Edits to a minibinder against a Rho termination factor-like N-terminal domain-containing protein

The target was a Rho termination factor-like N-terminal domain-containing protein, possibly a single domain of it, with the sequence: MPARENLPSTIARSPQKAQDTYAETLDSAIAQYGDGERAHRTALASLKHSFEKVGDHWEPKEQRGPSDEQAERGAADTALPTAGGVDANASKQHLLEVAKRLDVRGRSRMTKDELVEAIGKANDAESRRTLKAEREE

The starting binder was: DLLLKKIKLYIYKKLLKESKRVADKFIYKEISYDEYKKEMKKLFKEKRKVDDKKESKEIKKVKMKFYNLFVDIFAKYGSEEDLYYYDQ

Structure prediction before any mutation:
């Protein structure tokens, strides 16, 4: 079954290019690895290479590539902080634009590192809201 | 084989229910991210025991809800390395 007919919710709310990137990679990964966790992780890695998480959806990154130091290392080291889907390598101006869309208060006085943390917290809050809504169904 | 389909559907629904419980515990900080990963690894192992190449539409729908929740949590909280290099 084509992956684009069963997209994860945040990806389904994203621009068509993000949906296509994920779905096309997932279809290819399923053909190569089978339908399991590896195929889905491969598709997510492809998505995160070009897109960043903005609340409940994904938007194109300012520059393609790894989103944070842990992704750049590529090792099995999970001790490093993650950016929660945020492009930590984006310019401060770009991070301010993302923070504005998420209504992060005090964003104009934040450093780049503070913006990354605040955007990550906003993404976390969206996960809590989404999970609560699915339980009430 | 209708009975086998019903048994598999029950197992997938149980796995989905467990994945929701584990996700809830992680989101509300009752367990760590490392513990969340361990629990999900167990659920994927159980899922693999019943996976089949040809599955009904009902089973595929429940499996997709399981994958959607898993992917949503890992996309937000997992590293790209956790998602990219798992099999290495």
């Amino acid at each position: 079954m084509p992956a684009r007919e069963n997209l994860p919710s945040t990806i389904a709310r994203s621009p068509q290019k993000a949906q296509d990137t994920y779905a096309e990679t997932l279809d290819s990964a399923i053909a190569q690895y089978g339908d399991g966790e590896r195929a889905h992780r491969t598709a997510l890695a492809s998505l995160k290479h070009s897109f960043e998480k903005v609340g409940d959806h994904w938007e194109p990154k300012e520059q393609r590539g790894p989103s944070d130091e842990q992704a750049e290392r590529g090792a099995a080291d999970t001790a490093l902080p993650t950016a929660g889907g945020v492009d930590a390598n984006a310019s401060k101006q770009h991070l301010l634009e993302v923070a504005k869309r998420l209504d992060v208060r005090g964003r104009s006085r934040m450093t780049k590192d503070e913006l990354v943390e605040a955007i990550g917290k906003a993404n976390d809050a969206e996960s809590r809201r989404t999970l609560k809504a699915e339980r009430e169904e | 084989d209708l009975l086998l389909k019903k048994i598999k559907l029950y197992i997938y629904k149980k796995l989905l229910k467990e994945s929701k419980r584990v996700a809830d515990k992680f989101i509300y900080k009752e367990i760590s991210y490392d513990e969340y990963k361990k629990e999900m690894k167990k659920l994927f192992k159980e899922k693999r025991k019943v996976d089949d190449k040809k599955e009904s539409k009902e089973i595929k729908k429940v499996k997709m809800k399981f994958y959607n929740l898993f992917v949503d949590i890992f996309a937000k909280y997992g590293s790209e390395e956790d998602l990219y290099y798992y099999d290495q």

Every structure and binding outcome described here came from computation, and nothing was measured.

In round 1, K29R/D72E increased predicted binding. Binder Asp72 had only grazed the target, whereas the longer Glu72 lay against target Pro8 and Thr10, hydrogen bonding to Thr10 and to the backbone of Ser9 and Thr10. Binder Arg29 remained near the like-charged target Arg128, as the lysine had been, but now packed against it and formed a salt bridge with target Asp124. Extra reach plausibly helped at either position, although the two edits were not separated. The variant became the current lead.

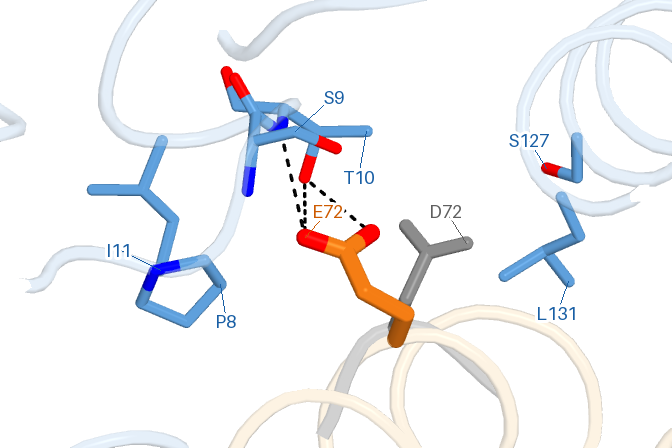
Binder edit D72E near target Pro8, Ser9 and Thr10, with the old side chain in gray, the new one in orange and target residues in blue. Throughout, dashed lines are the polar contacts of just the one model drawn; the text goes by what most predictions agree on, which may be fewer bonds.

Engineered into the current lead in round 2, Y77L/E81D loosened predicted binding. Binder Tyr77 had rested on target Asp124 and hydrogen bonded to it and to Arg128, while binder Glu81 had no consistent partner. Leucine cannot make those side-chain bonds, but the variant could not be placed reliably on the target, so the cause remained unclear. Neither edit was kept.

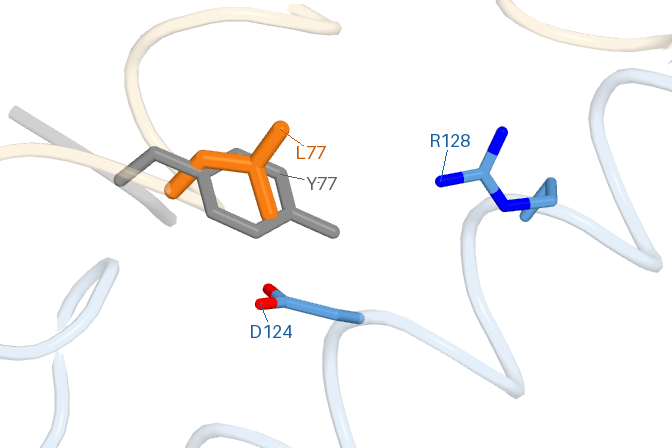
Binder edit Y77L beside target Asp124 and Arg128.

The E72V/E81D variant of round 3 was predicted to engage the target less strongly than the current lead did. It too lacked a reliable bound model. Valine is short and nonpolar and could not reproduce the hydrogen bonds from binder Glu72 to target Ser9 and Thr10. However, E81D was shared with the previous round and might have contributed to both losses, perhaps because aspartate suits a helix less well than glutamate. The pair was discarded.

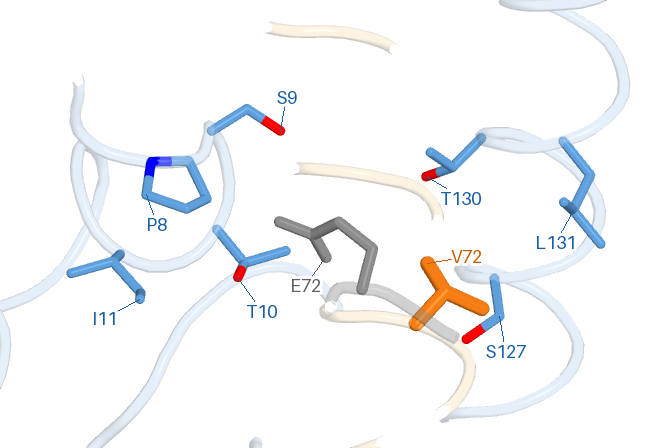
Binder edit E72V beside target Pro8, Ser9, Thr10 and Ile11.

In round 4, K76Q was computed to be strongly stabilizing for binding. Binder Lys76, in the third helix, had hydrogen bonded to the backbone of target Gly84 and Gly120 and lain against Asn123 and Asp124. Gln76 hydrogen bonded to target Lys53 and Ser127, made a main-chain bond with Gly84, and packed against Gly84 and Asn123. A neutral amide can both donate and accept hydrogen bonds, which probably suited a site containing Lys53 better than another positive charge did. The edit was carried forward.

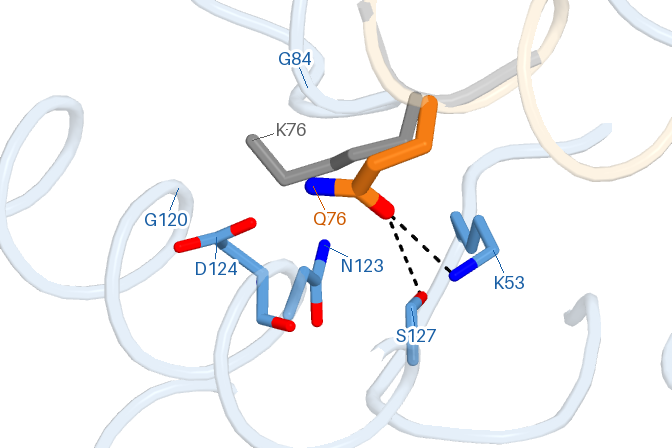
Binder edit K76Q among target Lys53, Gly84, Gly120, Asn123, Asp124 and Ser127.

In round 5, Y77F left the binder's modelled hold on the target about as it was. Removing the hydroxyl from binder Tyr77 eliminated its hydrogen bond to target Asp124, but the phenylalanine ring still covered Asp124 and also contacted Arg128. The hydroxyl therefore seemed dispensable, at least with a ring there to pack. The current lead retained tyrosine.

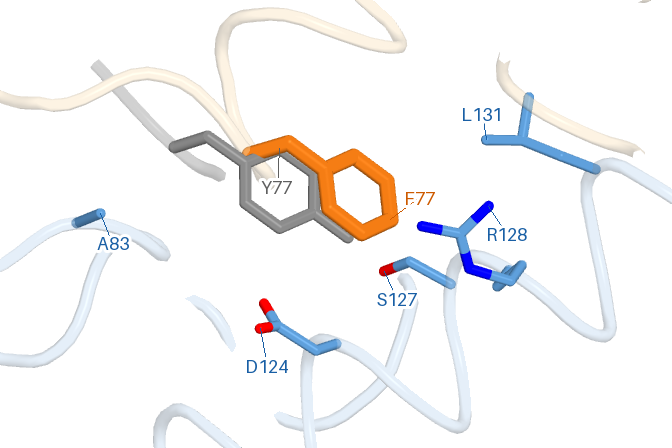
Binder edit Y77F near target Asp124, Ser127 and Arg128.

According to the predictions for round 6, K20E/E72M appeared to compromise binding severely. Binder Glu20 packed against target Arg135, which the lysine had scarcely reached. Binder Met72 gave up the glutamate's contacts with target Pro8, Ser9 and Thr10 and lay instead against Thr130 and Leu131, and the binder shifted on the target. Loss of the polar anchor at position 72 was the likelier explanation, although K20E was not tested alone. Both edits were dropped.

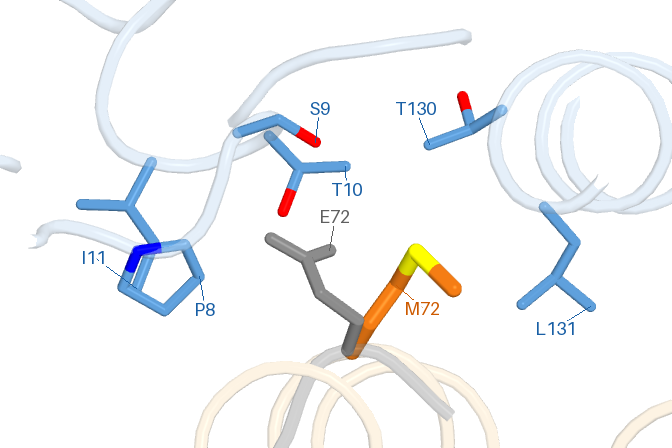
Binder edit E72M with target Pro8, Ser9, Thr10, Thr130 and Leu131.

For G78V in round 7, the predicted change in binding was a large decrease. Binder Gly78, in the loop between the third and fourth helices, had made only glancing contact with target Lys48 and Ala83, and the valine variant yielded no dependable bound structure. Lost contacts could hardly explain this. Glycine permits backbone angles and close approaches that branched valine does not, so the turn may have been distorted or crowded. Glycine was retained.

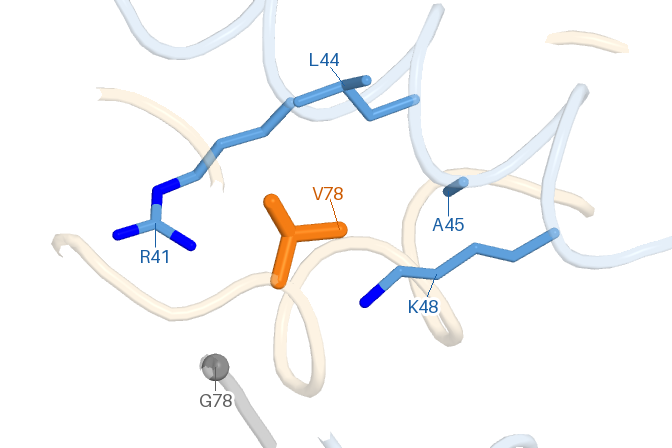
Binder edit G78V with target Arg41, Leu44, Ala45 and Lys48.

Introduced in round 8, F74L tightened predicted binding. Binder Leu74 packed against target Arg41 and Leu44, just as the phenylalanine had, so its own partners did not explain the gain. Nearby, binder Leu83 reached target Lys48, the binder Tyr85 backbone hydrogen bonded to Arg41, and binder Tyr86 met Arg38, while binder Val71 and Asp87 lost packing contacts. The smaller side chain may have let the binder's C-terminal segment settle more favorably. This variant became the current lead.

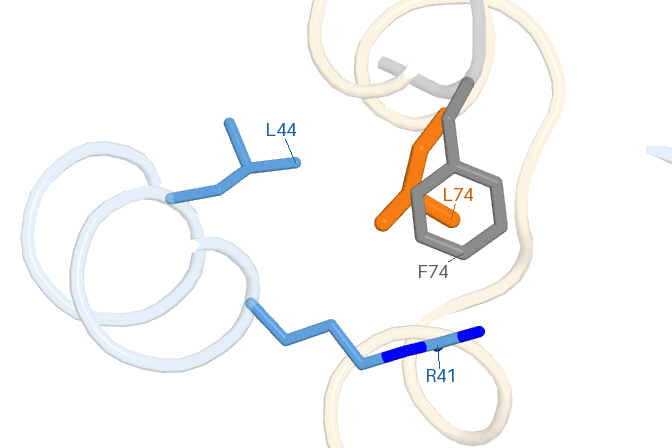
Binder edit F74L beside target Arg41 and Leu44.

In round 9, the N68H/Y86R variant was expected to engage the target about as strongly as the current lead. Binder His68 kept the asparagine's hydrogen bond to the target Asn6 backbone, lost the other bonding to that residue, and packed along Asn6, Leu7 and Pro8. Binder Arg86 abandoned the tyrosine's contacts with target Arg38 and Arg41, but neighboring binder Tyr85 took them up, possibly compensating. Neither edit was adopted.

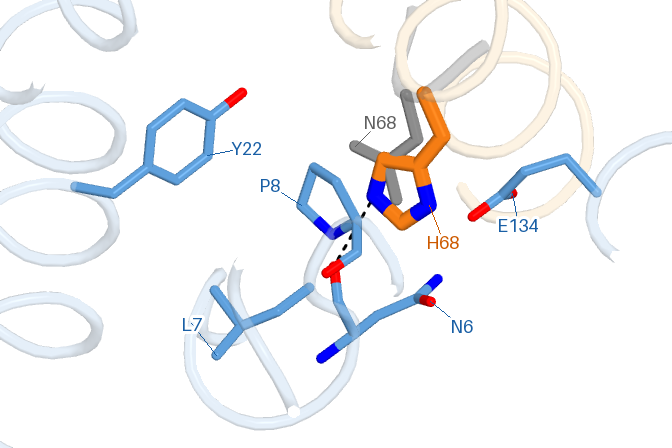
Binder edit N68H beside target Asn6, Leu7 and Pro8.

The computed verdict on R48V/L83P in round 10 was that it destabilized binding. Binder Arg48 had been marginally in contact with target Glu37, and the valine had no regular partner. Binder Leu83 had lain across target Leu44, Ala45 and Lys48, all of which the proline left. Backbone hydrogen bonds from binder Gln76, Asp82 and Tyr85 also disappeared. Proline probably disturbed the fourth helix as well as removing a hydrophobic contact, though its effect was not isolated. The pair was set aside.

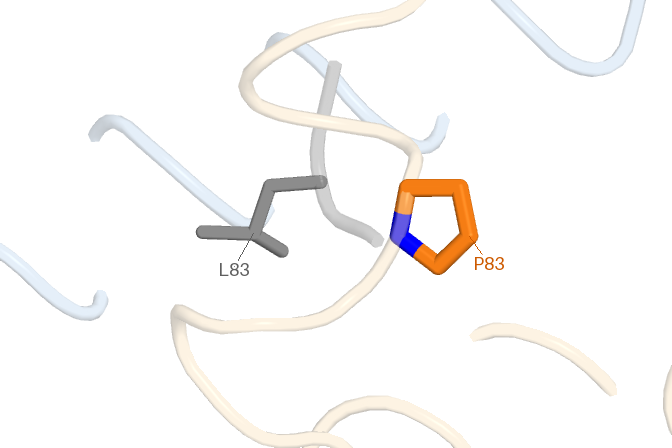
Binder edit L83P, with the old binder laid onto the new pose and no target residue close enough to be drawn.

In round 11, K47M/E80L left the predicted hold on the target tighter. Binder Lys47 had only brushed target Asp35, and Met47 made no lasting contact. Binder Glu80 had been at the fringe of target Lys48, Asp68 and Thr82, whereas the leucine packed against target Pro81. A nonpolar side chain against the proline ring offered a reasonable explanation, but the credit could not be divided between the edits. Both entered the current lead.

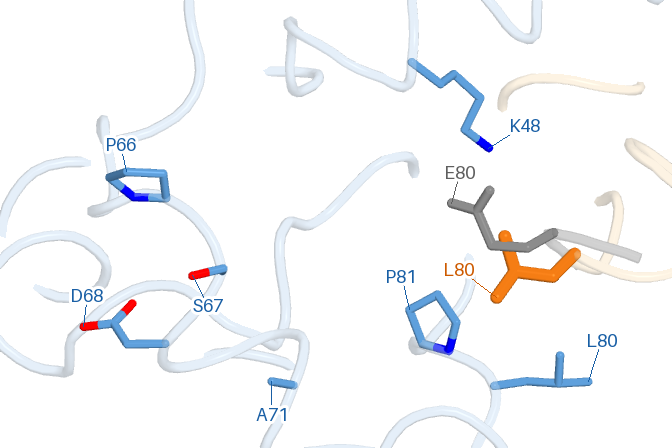
Binder edit E80L near target Lys48, Asp68, Leu80 and Pro81.

In the modelling for round 12, A75G/L83Y appeared to weaken binding. Binder Ala75 had nestled against target Leu44 and Trp58, with its backbone hydrogen bonded to Lys48, and the glycine only skimmed these residues. Binder Tyr83 kept the leucine's contact with target Ala45 but lost Leu44 and Lys48. Both edits thus reduced coverage of the hydrophobic patch around Leu44, and glycine may also have made the third helix less stable. Neither was kept.

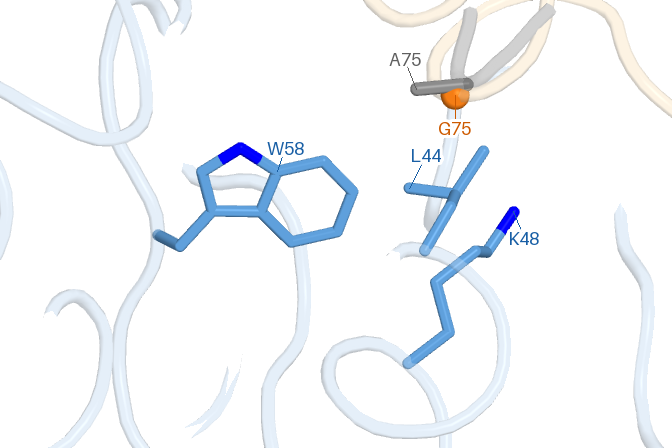
Binder edit A75G beside target Leu44, Lys48 and Trp58.

Y77K, in round 13, produced essentially no change in predicted binding. Binder Lys77 replaced the tyrosine's packing and hydrogen bond with a salt bridge to target Asp124, while bringing a positive charge near target Arg128. Attraction and repulsion may have roughly cancelled. Evidently the position did not require a ring in these models, and the current lead was unchanged.

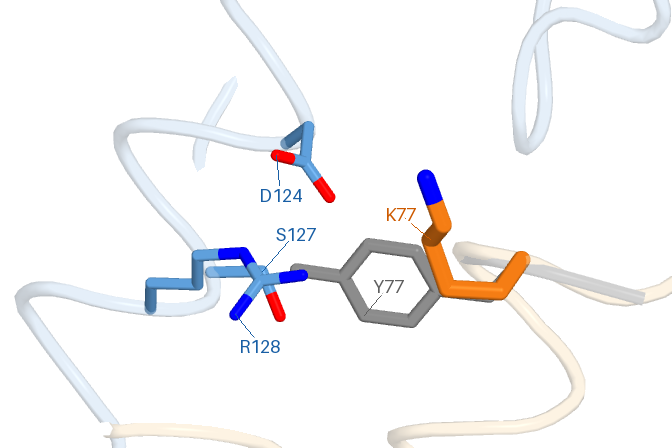
Binder edit Y77K near target Asp124, Ser127 and Arg128.

Placed in the current lead in round 14, Y86S preserved predicted binding. Binder Tyr86, near the C terminus, had lain against target Arg38 and Arg41, whereas serine made no persistent contact and nothing new formed elsewhere. In agreement with round 9, this suggested that the tyrosine's contacts contributed little. The edit was not carried forward.

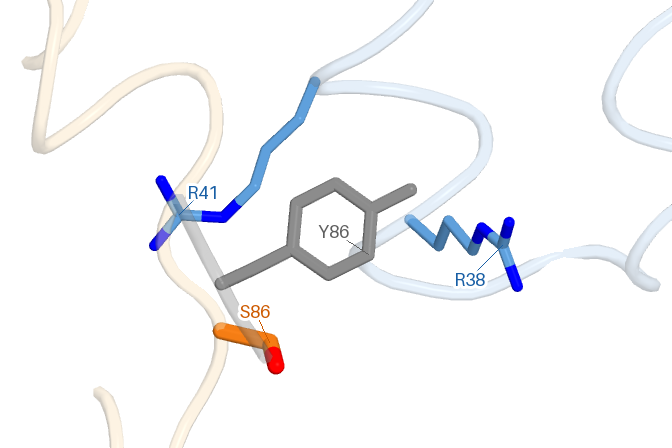
Binder edit Y86S beside target Arg38 and Arg41.

The R29K/Q76K variant of round 15 was modelled as engaging the target less strongly than the current lead. Both edits restored starting residues. Binder Lys29 lost the arginine's packing against target Arg128 while remaining near its charge. Binder Lys76 hydrogen bonded to the target Gly120 backbone but lacked the glutamine's bonds to Lys53, Ser127 and Gly84. Given round 4, position 76 probably accounted for much of the loss. The reversions were discarded.

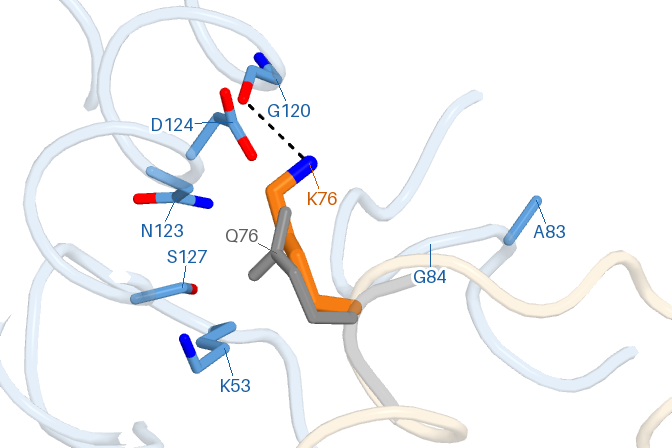
Binder edit Q76K among target Lys53, Gly84, Gly120, Asp124 and Ser127.

In round 16, K63H was computed to be neutral for binding. Binder His63, like the lysine, packed against target Asp35 and hydrogen bonded to its backbone. The contact therefore seemed to need a hydrogen-bond donor more than a full positive charge. Lysine stayed in the current lead.

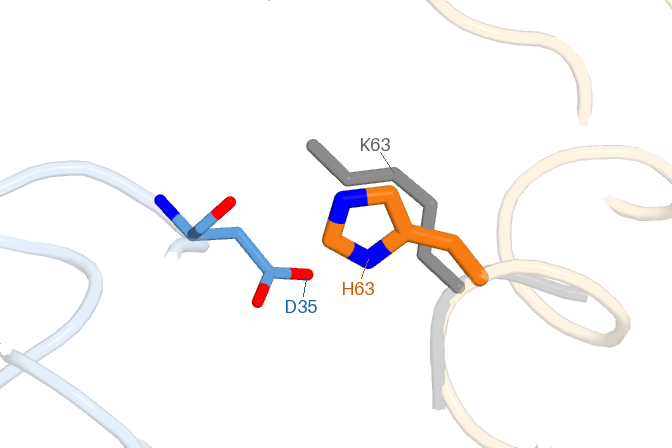
Binder edit K63H beside target Asp35.

In round 17, Y67D left the predicted hold on the target much looser. Binder Tyr67 had spread across target Gly36, Glu37 and His40. Aspartate packed only against His40 and, although it hydrogen bonded there, placed a negative charge near target Asp35. Binder Glu72 also lost a hydrogen bond to target Thr10, and binder Ala75 its contact with Trp58. Reduced coverage and repulsion from an acidic surface probably acted together. The edit was dropped.

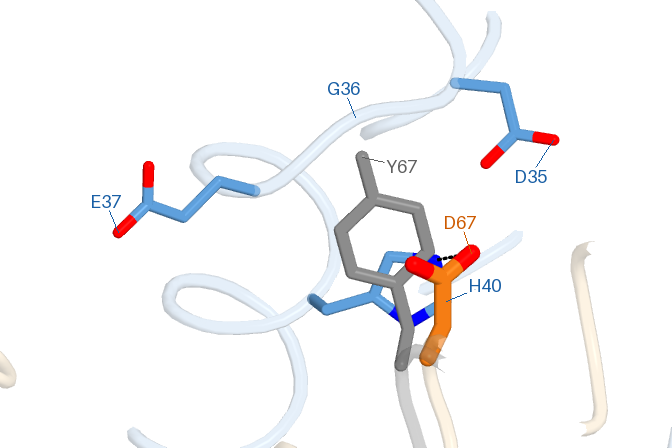
Binder edit Y67D beside target Asp35, Gly36, Glu37 and His40.

By the predictions for round 18, Y28W/D51R appeared to be neutral. Binder Trp28 rested on target Lys132 as the tyrosine had, and binder Arg51 merely skirted target Tyr33 through Gly36. Salt bridges appeared from binder Arg48 to target Glu37 and from binder Lys63 to target Asp35, but brought no evident net benefit, perhaps because exposed charges are already well solvated. Neither edit was adopted.

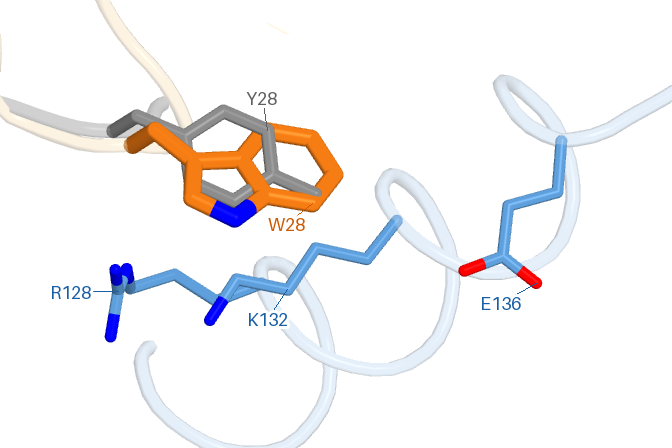
Binder edit Y28W near target Arg128, Lys132 and Glu136.

The best design overall was that of round 11, carrying K29R/K47M/D72E/F74L/K76Q/E80L. Its interface was modelled with confidence, and it was predicted to bind far better than the starting design.

Its sequence was: DLLLKKIKLYIYKKLLKESKRVADKFIYREISYDEYKKEMKKLFKEMRKVDDKKESKEIKKVKMKFYNLFVEILAQYGSLEDLYYYDQ

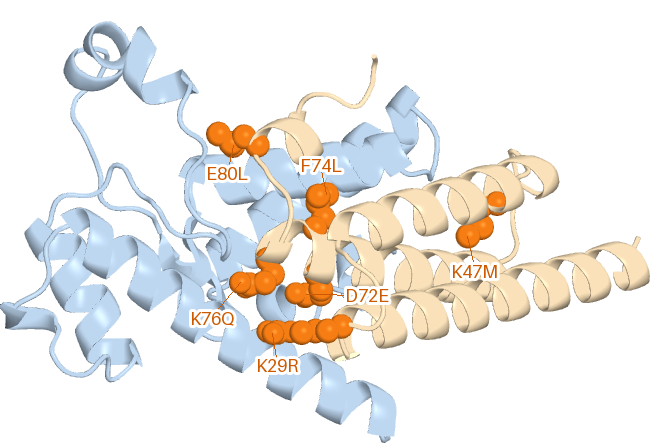
The whole final complex, with the target in pale blue, the binder in pale orange and side chains that differ from the start as orange spheres.

Taken together, the predictions favored an interface carried by the binder's third helix and the short helix after it. The clearest single-edit preferences were for neutral, hydrogen-bonding glutamine at binder position 76, facing target Lys53 and Ser127; tyrosine over aspartate at 67, across target Gly36, Glu37 and His40; leucine over phenylalanine at 74, against target Leu44; and glycine over valine in the turn at 78. Paired edits gave less direct support to glutamate at 72, reaching target Ser9 and Thr10, and to nonpolar packing by binder Ala75 and Leu83 around target Leu44 and by binder Leu80 on target Pro81. Binder Arg29 and Met47 arrived with gains but were never isolated.

Binder position 63 tolerated histidine, 77 phenylalanine or lysine, and 86 serine, with no predicted benefit. The models argued against an acidic residue at 67, lysine at 76 and valine at 78 and, more tentatively, against nonpolar residues at 72, glycine at 75, and proline or tyrosine at 83.